A minibinder against an archaeal Roadblock/LAMTOR2 domain

The surface that the binder covered was a largely hydrophobic patch of β-strands, bordered by lysines and a helix. It belonged to a Roadblock/LAMTOR2 domain-containing protein from a Candidatus Helarchaeota archaeon.

Target sequence: MSYDDLVNNIMTQNPSITAIAIESNGSIIYQTSNWDLSGDLSSVIGIWSSSQGGGSLNIQGIKYICLEVIPERLIATNVKGQGHIVAFKGNSGNRIITYVSPDGDTRGALAVLTELAAYF

Starting binder, 67 residues: SREARRRAAREAIEEALRRLGMRGTFEEALEIVERFFRSFGLPPPSEEEQVEFLREVLREWLEAMEQ

Here is the predicted structure of the unmutated complex.
Amino acid sequence: MSYDDLVNNIMTQNPSITAIAIESNGSIIYQTSNWDLSGDLSSVIGIWSSSQGGGSLNIQGIKYICLEVIPERLIATNVKGQGHIVAFKGNSGNRIITYVSPDGDTRGALAVLTELAAYF
Amino acid sequence: SREARRRAAREAIEEALRRLGMRGTFEEALEIVERFFRSFGLPPPSEEEQVEFLREVLREWLEAMEQ
């Protein structure tokens, strides 16, 4: 499955996911045109790789407070209603990082990424 | 001690709620946080995780209020 097909599948299953980036070995290998994580990626991966399990992260000027940070996934939210981050590590070790709209289906976002973990 | 840390967290959180003009107790705020975690499909957080998250949220809101 190509990354274009994967991303289309994710967004079709959960339309509240409106931006996606895919990371491999510290680099962005795919991102939707409406989102650019290149400047924020190292801090996101740093928080995700820490053993502390929490904190906050900034993506394109929006601060997200972490709800869960474990090797398998990172879940964070902006407490001023500017959306959520739902991120998952796929079976190959690549990481997919998604933005979910403020009123979006965050539980469904996690479920979709879990279901498709074999493809990234 | 754990008891002393919990008492300090309660006092800090309830003070923050008062400064924000919000009604509620420490326990009520933790229930809201627990439901919020559940809405993401996450396992139930420990009380320590709930307190950490809640303190970060209140800090953000207090900072915004000073703007």

Every structure and binding effect here came from calculation rather than experiment.

At the outset, the binder's Phe36, Phe37 and Phe40 in helix 2, Leu42 in the following loop, and Phe53 in helix 3 surrounded the target's Leu67. Further along helix 3, Glu56 lay against target Ile65, Val57 and Trp61 met target Val79, and Glu60 formed salt bridges with target Lys63 and Lys80. Each variant carried binder mutations made in the current lead, initially this design, and was compared with it.

1. With Phe36 to Val and Glu49 to Arg, predicted affinity decreased. Phe36 had rested on the target's Leu67 and Thr77, but valine held neither, and the binder adopted another pose. Position 49 made no lasting contact in either form, so the lost ring seemed the likelier cause.

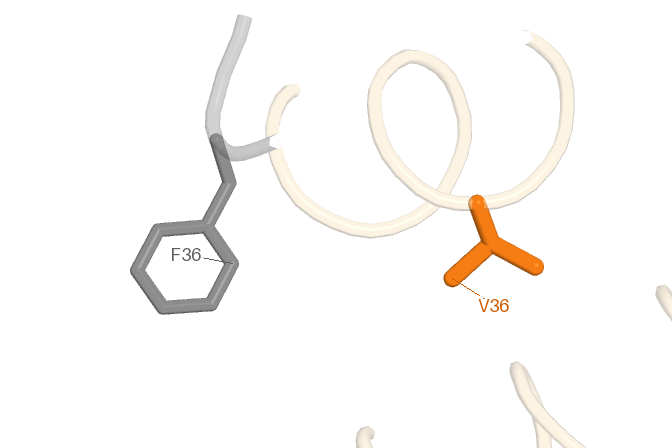
Phe36 to Val, with the old binder laid onto the new pose; close-ups show old side chains in gray, new ones in orange and target residues in blue, though none was near enough here. Here and below, any dashes link polar atoms that lie close in one sampled model; only those that persist from model to model count as bonds in the text.

2. Phe37 to Tyr with Val57 to Ala was expected to give a weaker binder. Tyrosine stayed against the target's Leu67 and added a hydrogen bond to its backbone. Alanine still touched target Val79, which binder Trp61 now also leaned against. These contacts did not explain the decline.

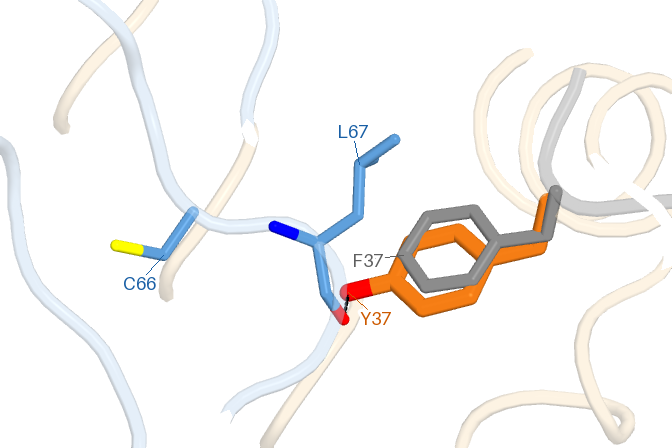
Phe37 to Tyr, beside target Cys66 and Leu67.

3. Phe37 to Met and Ala64 to Trp were together predicted to be very damaging. Methionine lost the ring's contact with target Leu67, tryptophan found no partner where alanine had grazed target Lys80, and the pose changed. Either the missing ring or the added bulk could have been responsible.

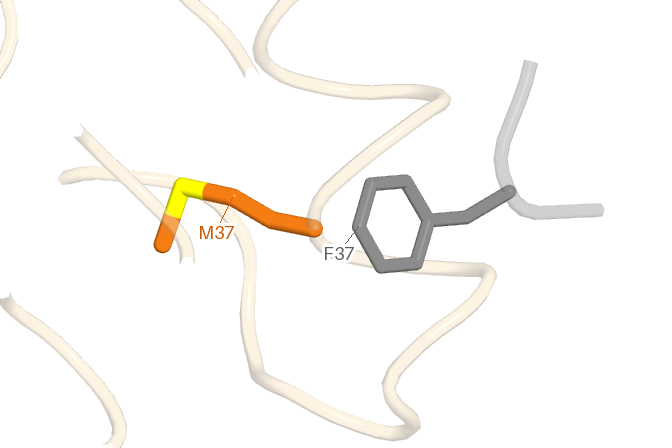
Phe37 to Met, with the old binder superimposed on the new pose.

4. Phe36 to Tyr plus Glu60 to Lys lowered predicted affinity. The binder settled differently, with neither new residue engaging the target. Glu60 had paired with the target's Lys63 and Lys80, so a positive charge there was plausibly repelled, although the tyrosine may have contributed.

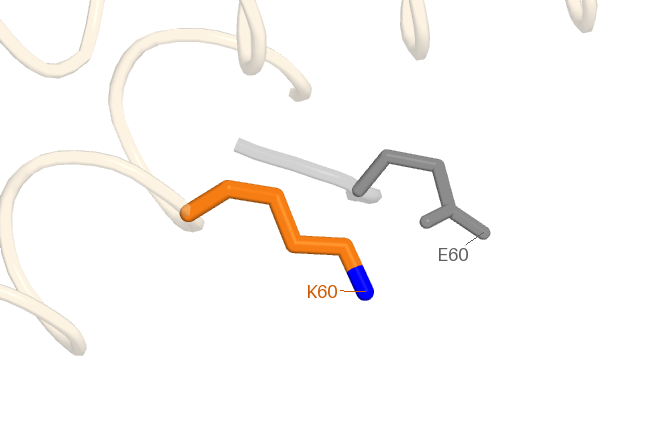
Glu60 to Lys, with the old binder overlaid on the new pose.

5. After Glu56 to Arg and Val57 to Tyr, predicted affinity fell sharply. The original residues had met the target's Ile65 and Val79, respectively, but this variant could not be placed reliably. Crowding, or positive charge near the target's lysines, was a possible reason.

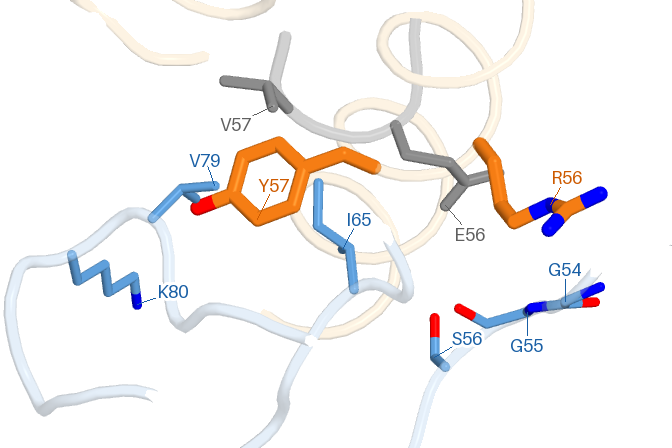
Glu56 to Arg and Val57 to Tyr, near target Ile65, Val79 and Lys80.

6. The variant with Phe36 to Tyr and Phe40 to Gln was expected to bind more weakly. Both positions lost their contacts in an altered pose. Phe40 had spanned the target's Leu67, Ile75, His84 and Thr106, and a polar amide was probably a poor substitute on that surface.

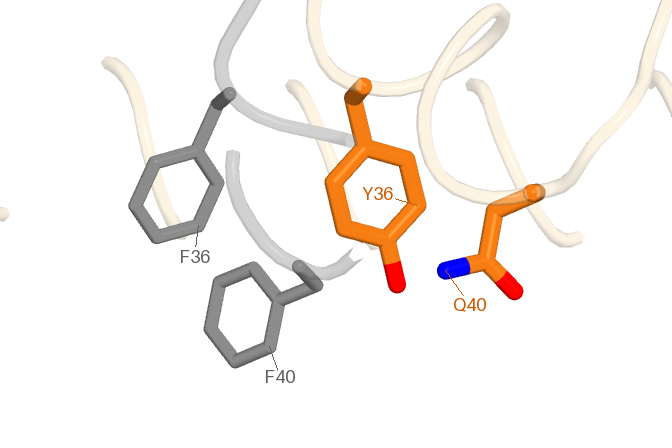
Phe40 to Gln and Phe36 to Tyr, with the old binder laid onto the new pose.

7. Ile32 to Trp with Phe37 to Tyr increased predicted affinity, and this variant became the current lead. Tyrosine kept the ring against target Leu67, without the backbone hydrogen bond of variant 2. Position 32, in helix 2, stayed off the target. Tryptophan might have steadied the binder itself, but the contacts gave no clear explanation.

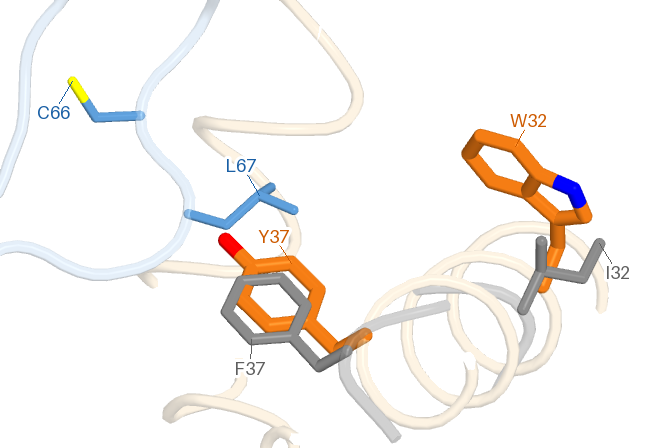
Phe37 to Tyr and Ile32 to Trp, with target Cys66 and Leu67.

8. Phe36 to Tyr and Leu42 to Met made for a much weaker predicted binder. Tyr36 kept the target's Leu67 and Thr77 and hydrogen-bonded to the latter, while Met42, like leucine, touched target Leu67, Glu68 and Ile75. Binder Tyr37 gained its backbone bond, and binder Arg38 lost a backbone hydrogen bond to target Arg107. So large a drop was hard to explain from these small changes.

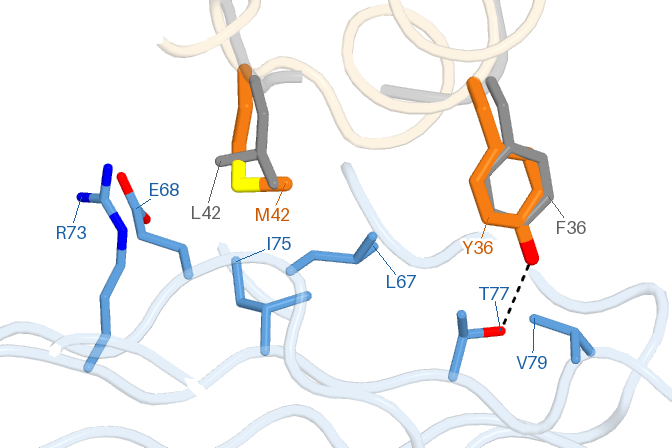
Leu42 to Met and Phe36 to Tyr, around target Leu67, Glu68, Ile75 and Thr77.

9. Predicted affinity decreased greatly with Phe36 to His and Phe40 to Met. Both phenylalanines had covered the target's Leu67 and Thr77; neither replacement held on, and the binder shifted. A smaller polar ring and a flexible chain apparently could not stand in for the pair.

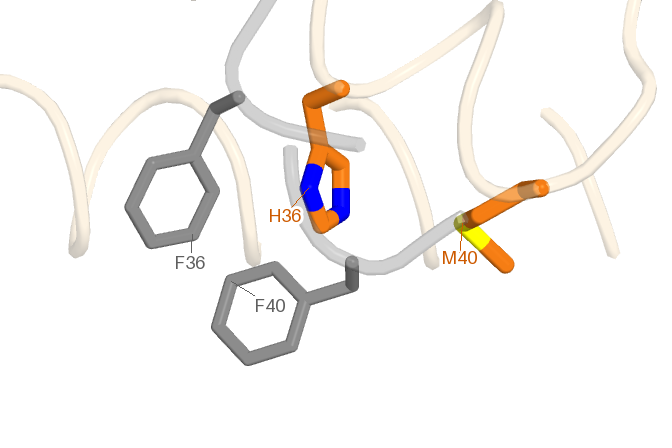
Phe40 to Met and Phe36 to His, with the old binder superimposed on the new pose.

10. Gly41 to Ala with Glu60 to His was predicted to be highly damaging. Alanine, in the loop, made fuller contact with target Arg107. Histidine still touched target Lys63, but the salt bridges to it and Lys80 vanished. Amid other rearrangements, binder Trp61 lost its hydrogen bond to the target's Val79 backbone. Losing the negative charge probably mattered, though alanine may also have strained the loop.

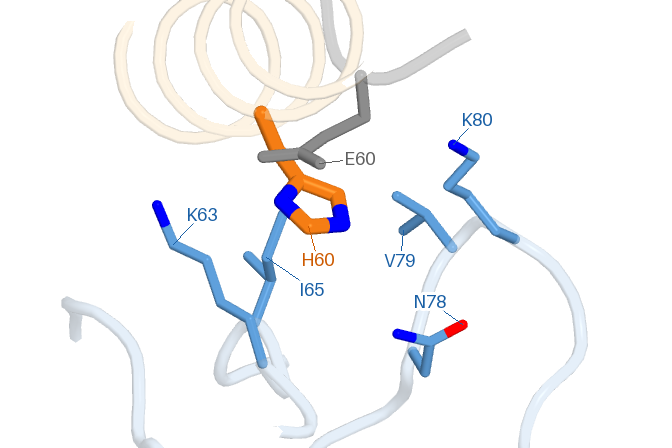
Glu60 to His, among target Lys63, Val79 and Lys80.

11. Ala12 to Gly and Arg59 to Glu proved advantageous in the prediction, and both were carried into the current lead. Neither position, in helices 1 and 3, engaged the target before or after. Binder Arg38 even lost its bond to target Arg107, and binder Glu56 a salt bridge to target Lys63. A more negative helix 3 may have suited the target's lysines, but no direct contact accounted for the gain.

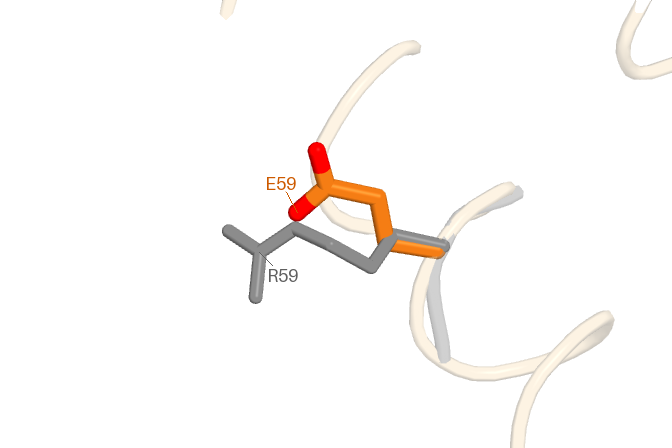
Arg59 to Glu, with no target residue near enough to draw.

12. Ala9 to Phe with Phe40 to Arg was expected to be a far weaker binder. No trustworthy arrangement of the complex emerged. Ala9, in helix 1, had been away from the interface, whereas Phe40 had lain across the target's Leu67, Thr77, His84 and Thr106. Burying a charge there, close to target Arg107, seemed the likelier problem.

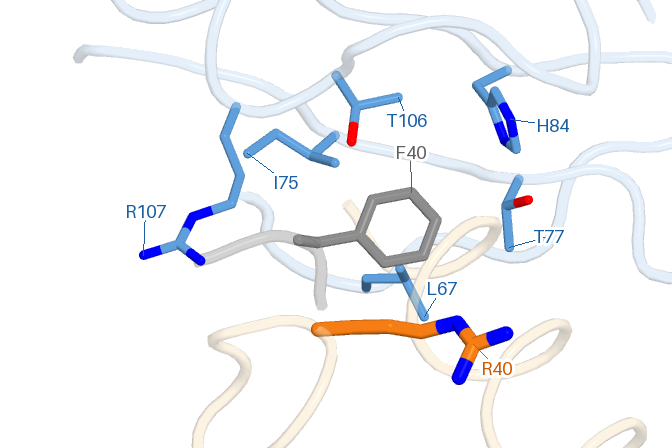
Phe40 to Arg, laid onto the earlier pose near target Leu67, His84, Thr106 and Arg107.

13. Gly24 to Ala and Glu60 to Asp brought a large decrease in predicted affinity. Loop position 24 remained clear of the target. Aspartate kept the salt bridge with target Lys63, which binder Glu56 also joined, but lost target Val79 and Lys80. This suggested that reach mattered as well as charge, although replacing a loop glycine could have had its own cost.

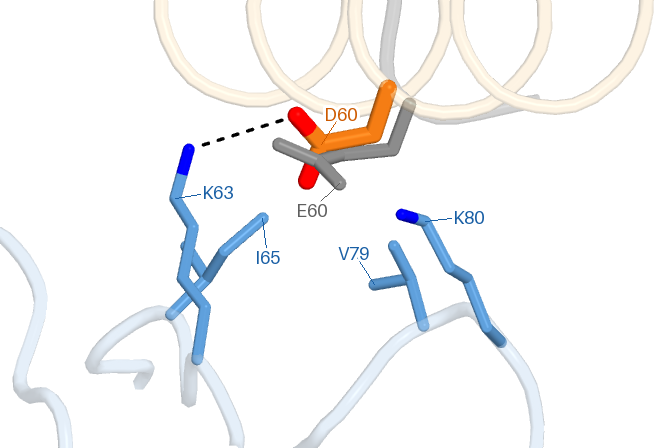
Glu60 to Asp, with target Lys63, Val79 and Lys80.

14. Glu49 to Arg with Val57 to Ala was predicted to be tolerated, scarcely differing from the current lead, which was retained. Unlike glutamate, arginine reached from helix 3 to hydrogen-bond with the backbone of the target's Gln52 and Gly53. Alanine still met target Val79, as binder Phe53 now did too. The new bonds may have offset a cost of the smaller side chain.

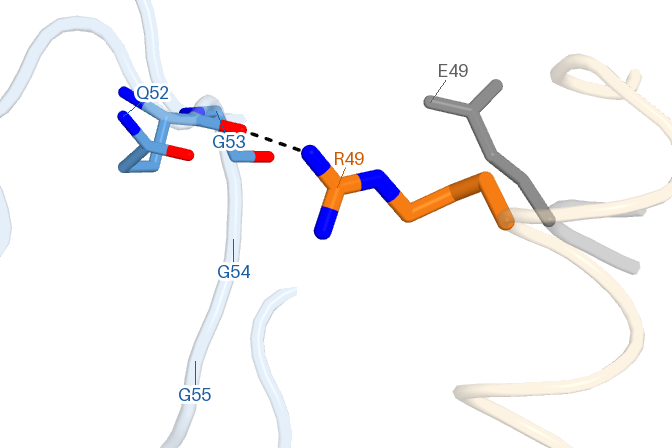
Glu49 to Arg, beside target Gln52 and Gly53.

15. Arg38 to Gln and Glu56 to Val reduced predicted affinity. Position 38 still only brushed target Arg107, and valine lay against target Ile65 as glutamate had. The contacts left this unexplained, though valine removed a negative charge near the target's lysines and generally suits helices poorly.

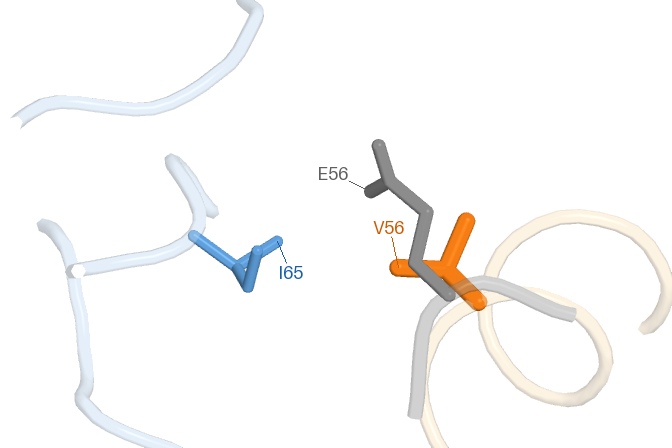
Glu56 to Val, next to target Ile65.

16. Combining Val57 to Ala and Glu60 to Asp was predicted to be severely damaging. Alanine kept target Val79, but aspartate again held only target Lys63, and extra contacts from binder Tyr37 and Phe53 did not make up the loss. Since the alanine had been tolerated in variant 14, the shortened acid was the stronger suspect.

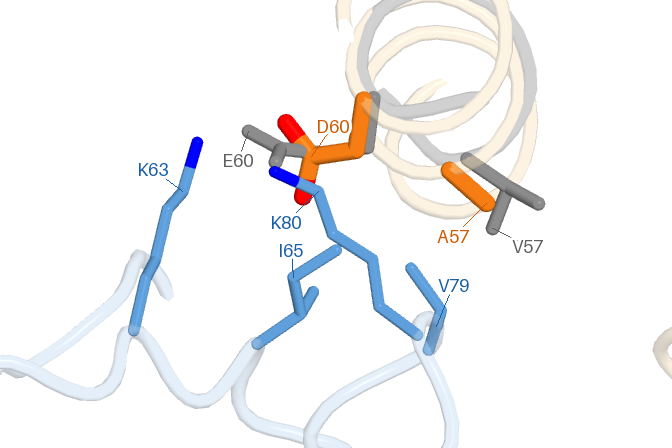
Glu60 to Asp and Val57 to Ala, near target Lys63, Val79 and Lys80.

17. With Leu42 to His and Glu56 to Leu, a much weaker binder was expected. Histidine retained target Ile75 but gave up target Leu67 and Glu68. Leu56 kept target Ile65 and added target Gly55, and binder Tyr37 again bonded to the target's backbone. Poorer hydrophobic cover at position 42 and the lost charge at 56 could both have contributed.

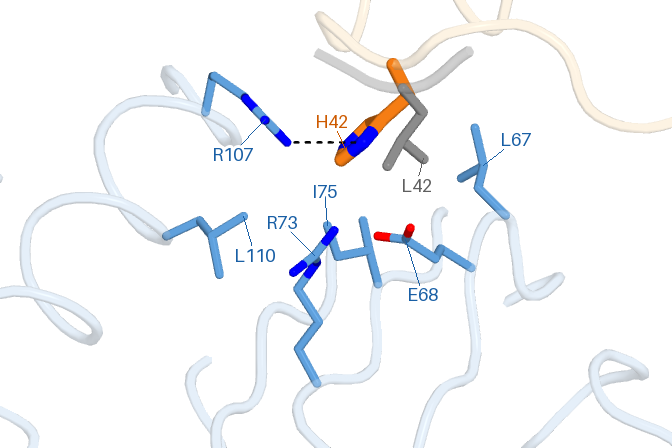
Leu42 to His, among target Leu67, Glu68 and Ile75.

The best design overall was variant 11, carrying Ala12 to Gly, Ile32 to Trp, Phe37 to Tyr and Arg59 to Glu. Its predicted affinity was far above that of the start, and its interface was modelled with confidence.

Final binder: SREARRRAAREGIEEALRRLGMRGTFEEALEWVERFYRSFGLPPPSEEEQVEFLREVLEEWLEAMEQ

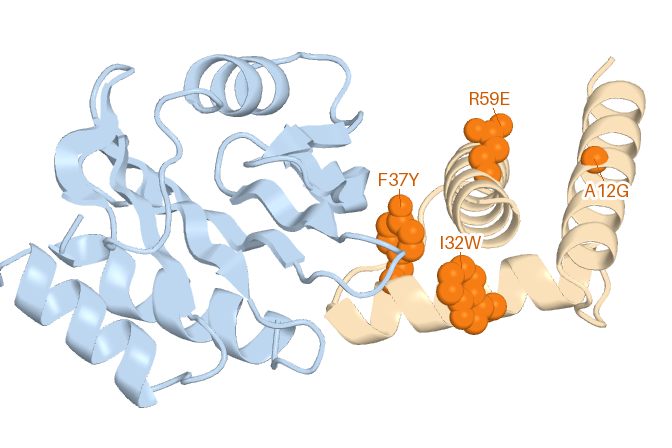
The final complex, with the target pale blue, the binder pale orange and the mutated side chains as orange spheres.

What the predictions favored on this target was, first, hydrophobic cover around its Leu67. In the binder, that meant phenylalanine at 36 and 40, an aromatic ring at 37 and leucine at 42, supported by Phe53, which was never varied. Second, they favored glutamate at binder position 60, long enough to reach both target Lys63 and Lys80. Beside it, they favored keeping Glu56 against target Ile65 and a small hydrophobic residue at 57 against target Val79, whose backbone bonded to binder Trp61.

Because mutations came in pairs, individual effects remained inferences. Still, the predictions argued against polar or charged replacements at binder positions 36, 40 and 42, and against shortening, neutralizing or reversing the acid at 60. Extra hydrogen bonds were no guarantee of better predicted binding, and both gains came with the hydrophobic patch covered and Glu60's salt bridges intact.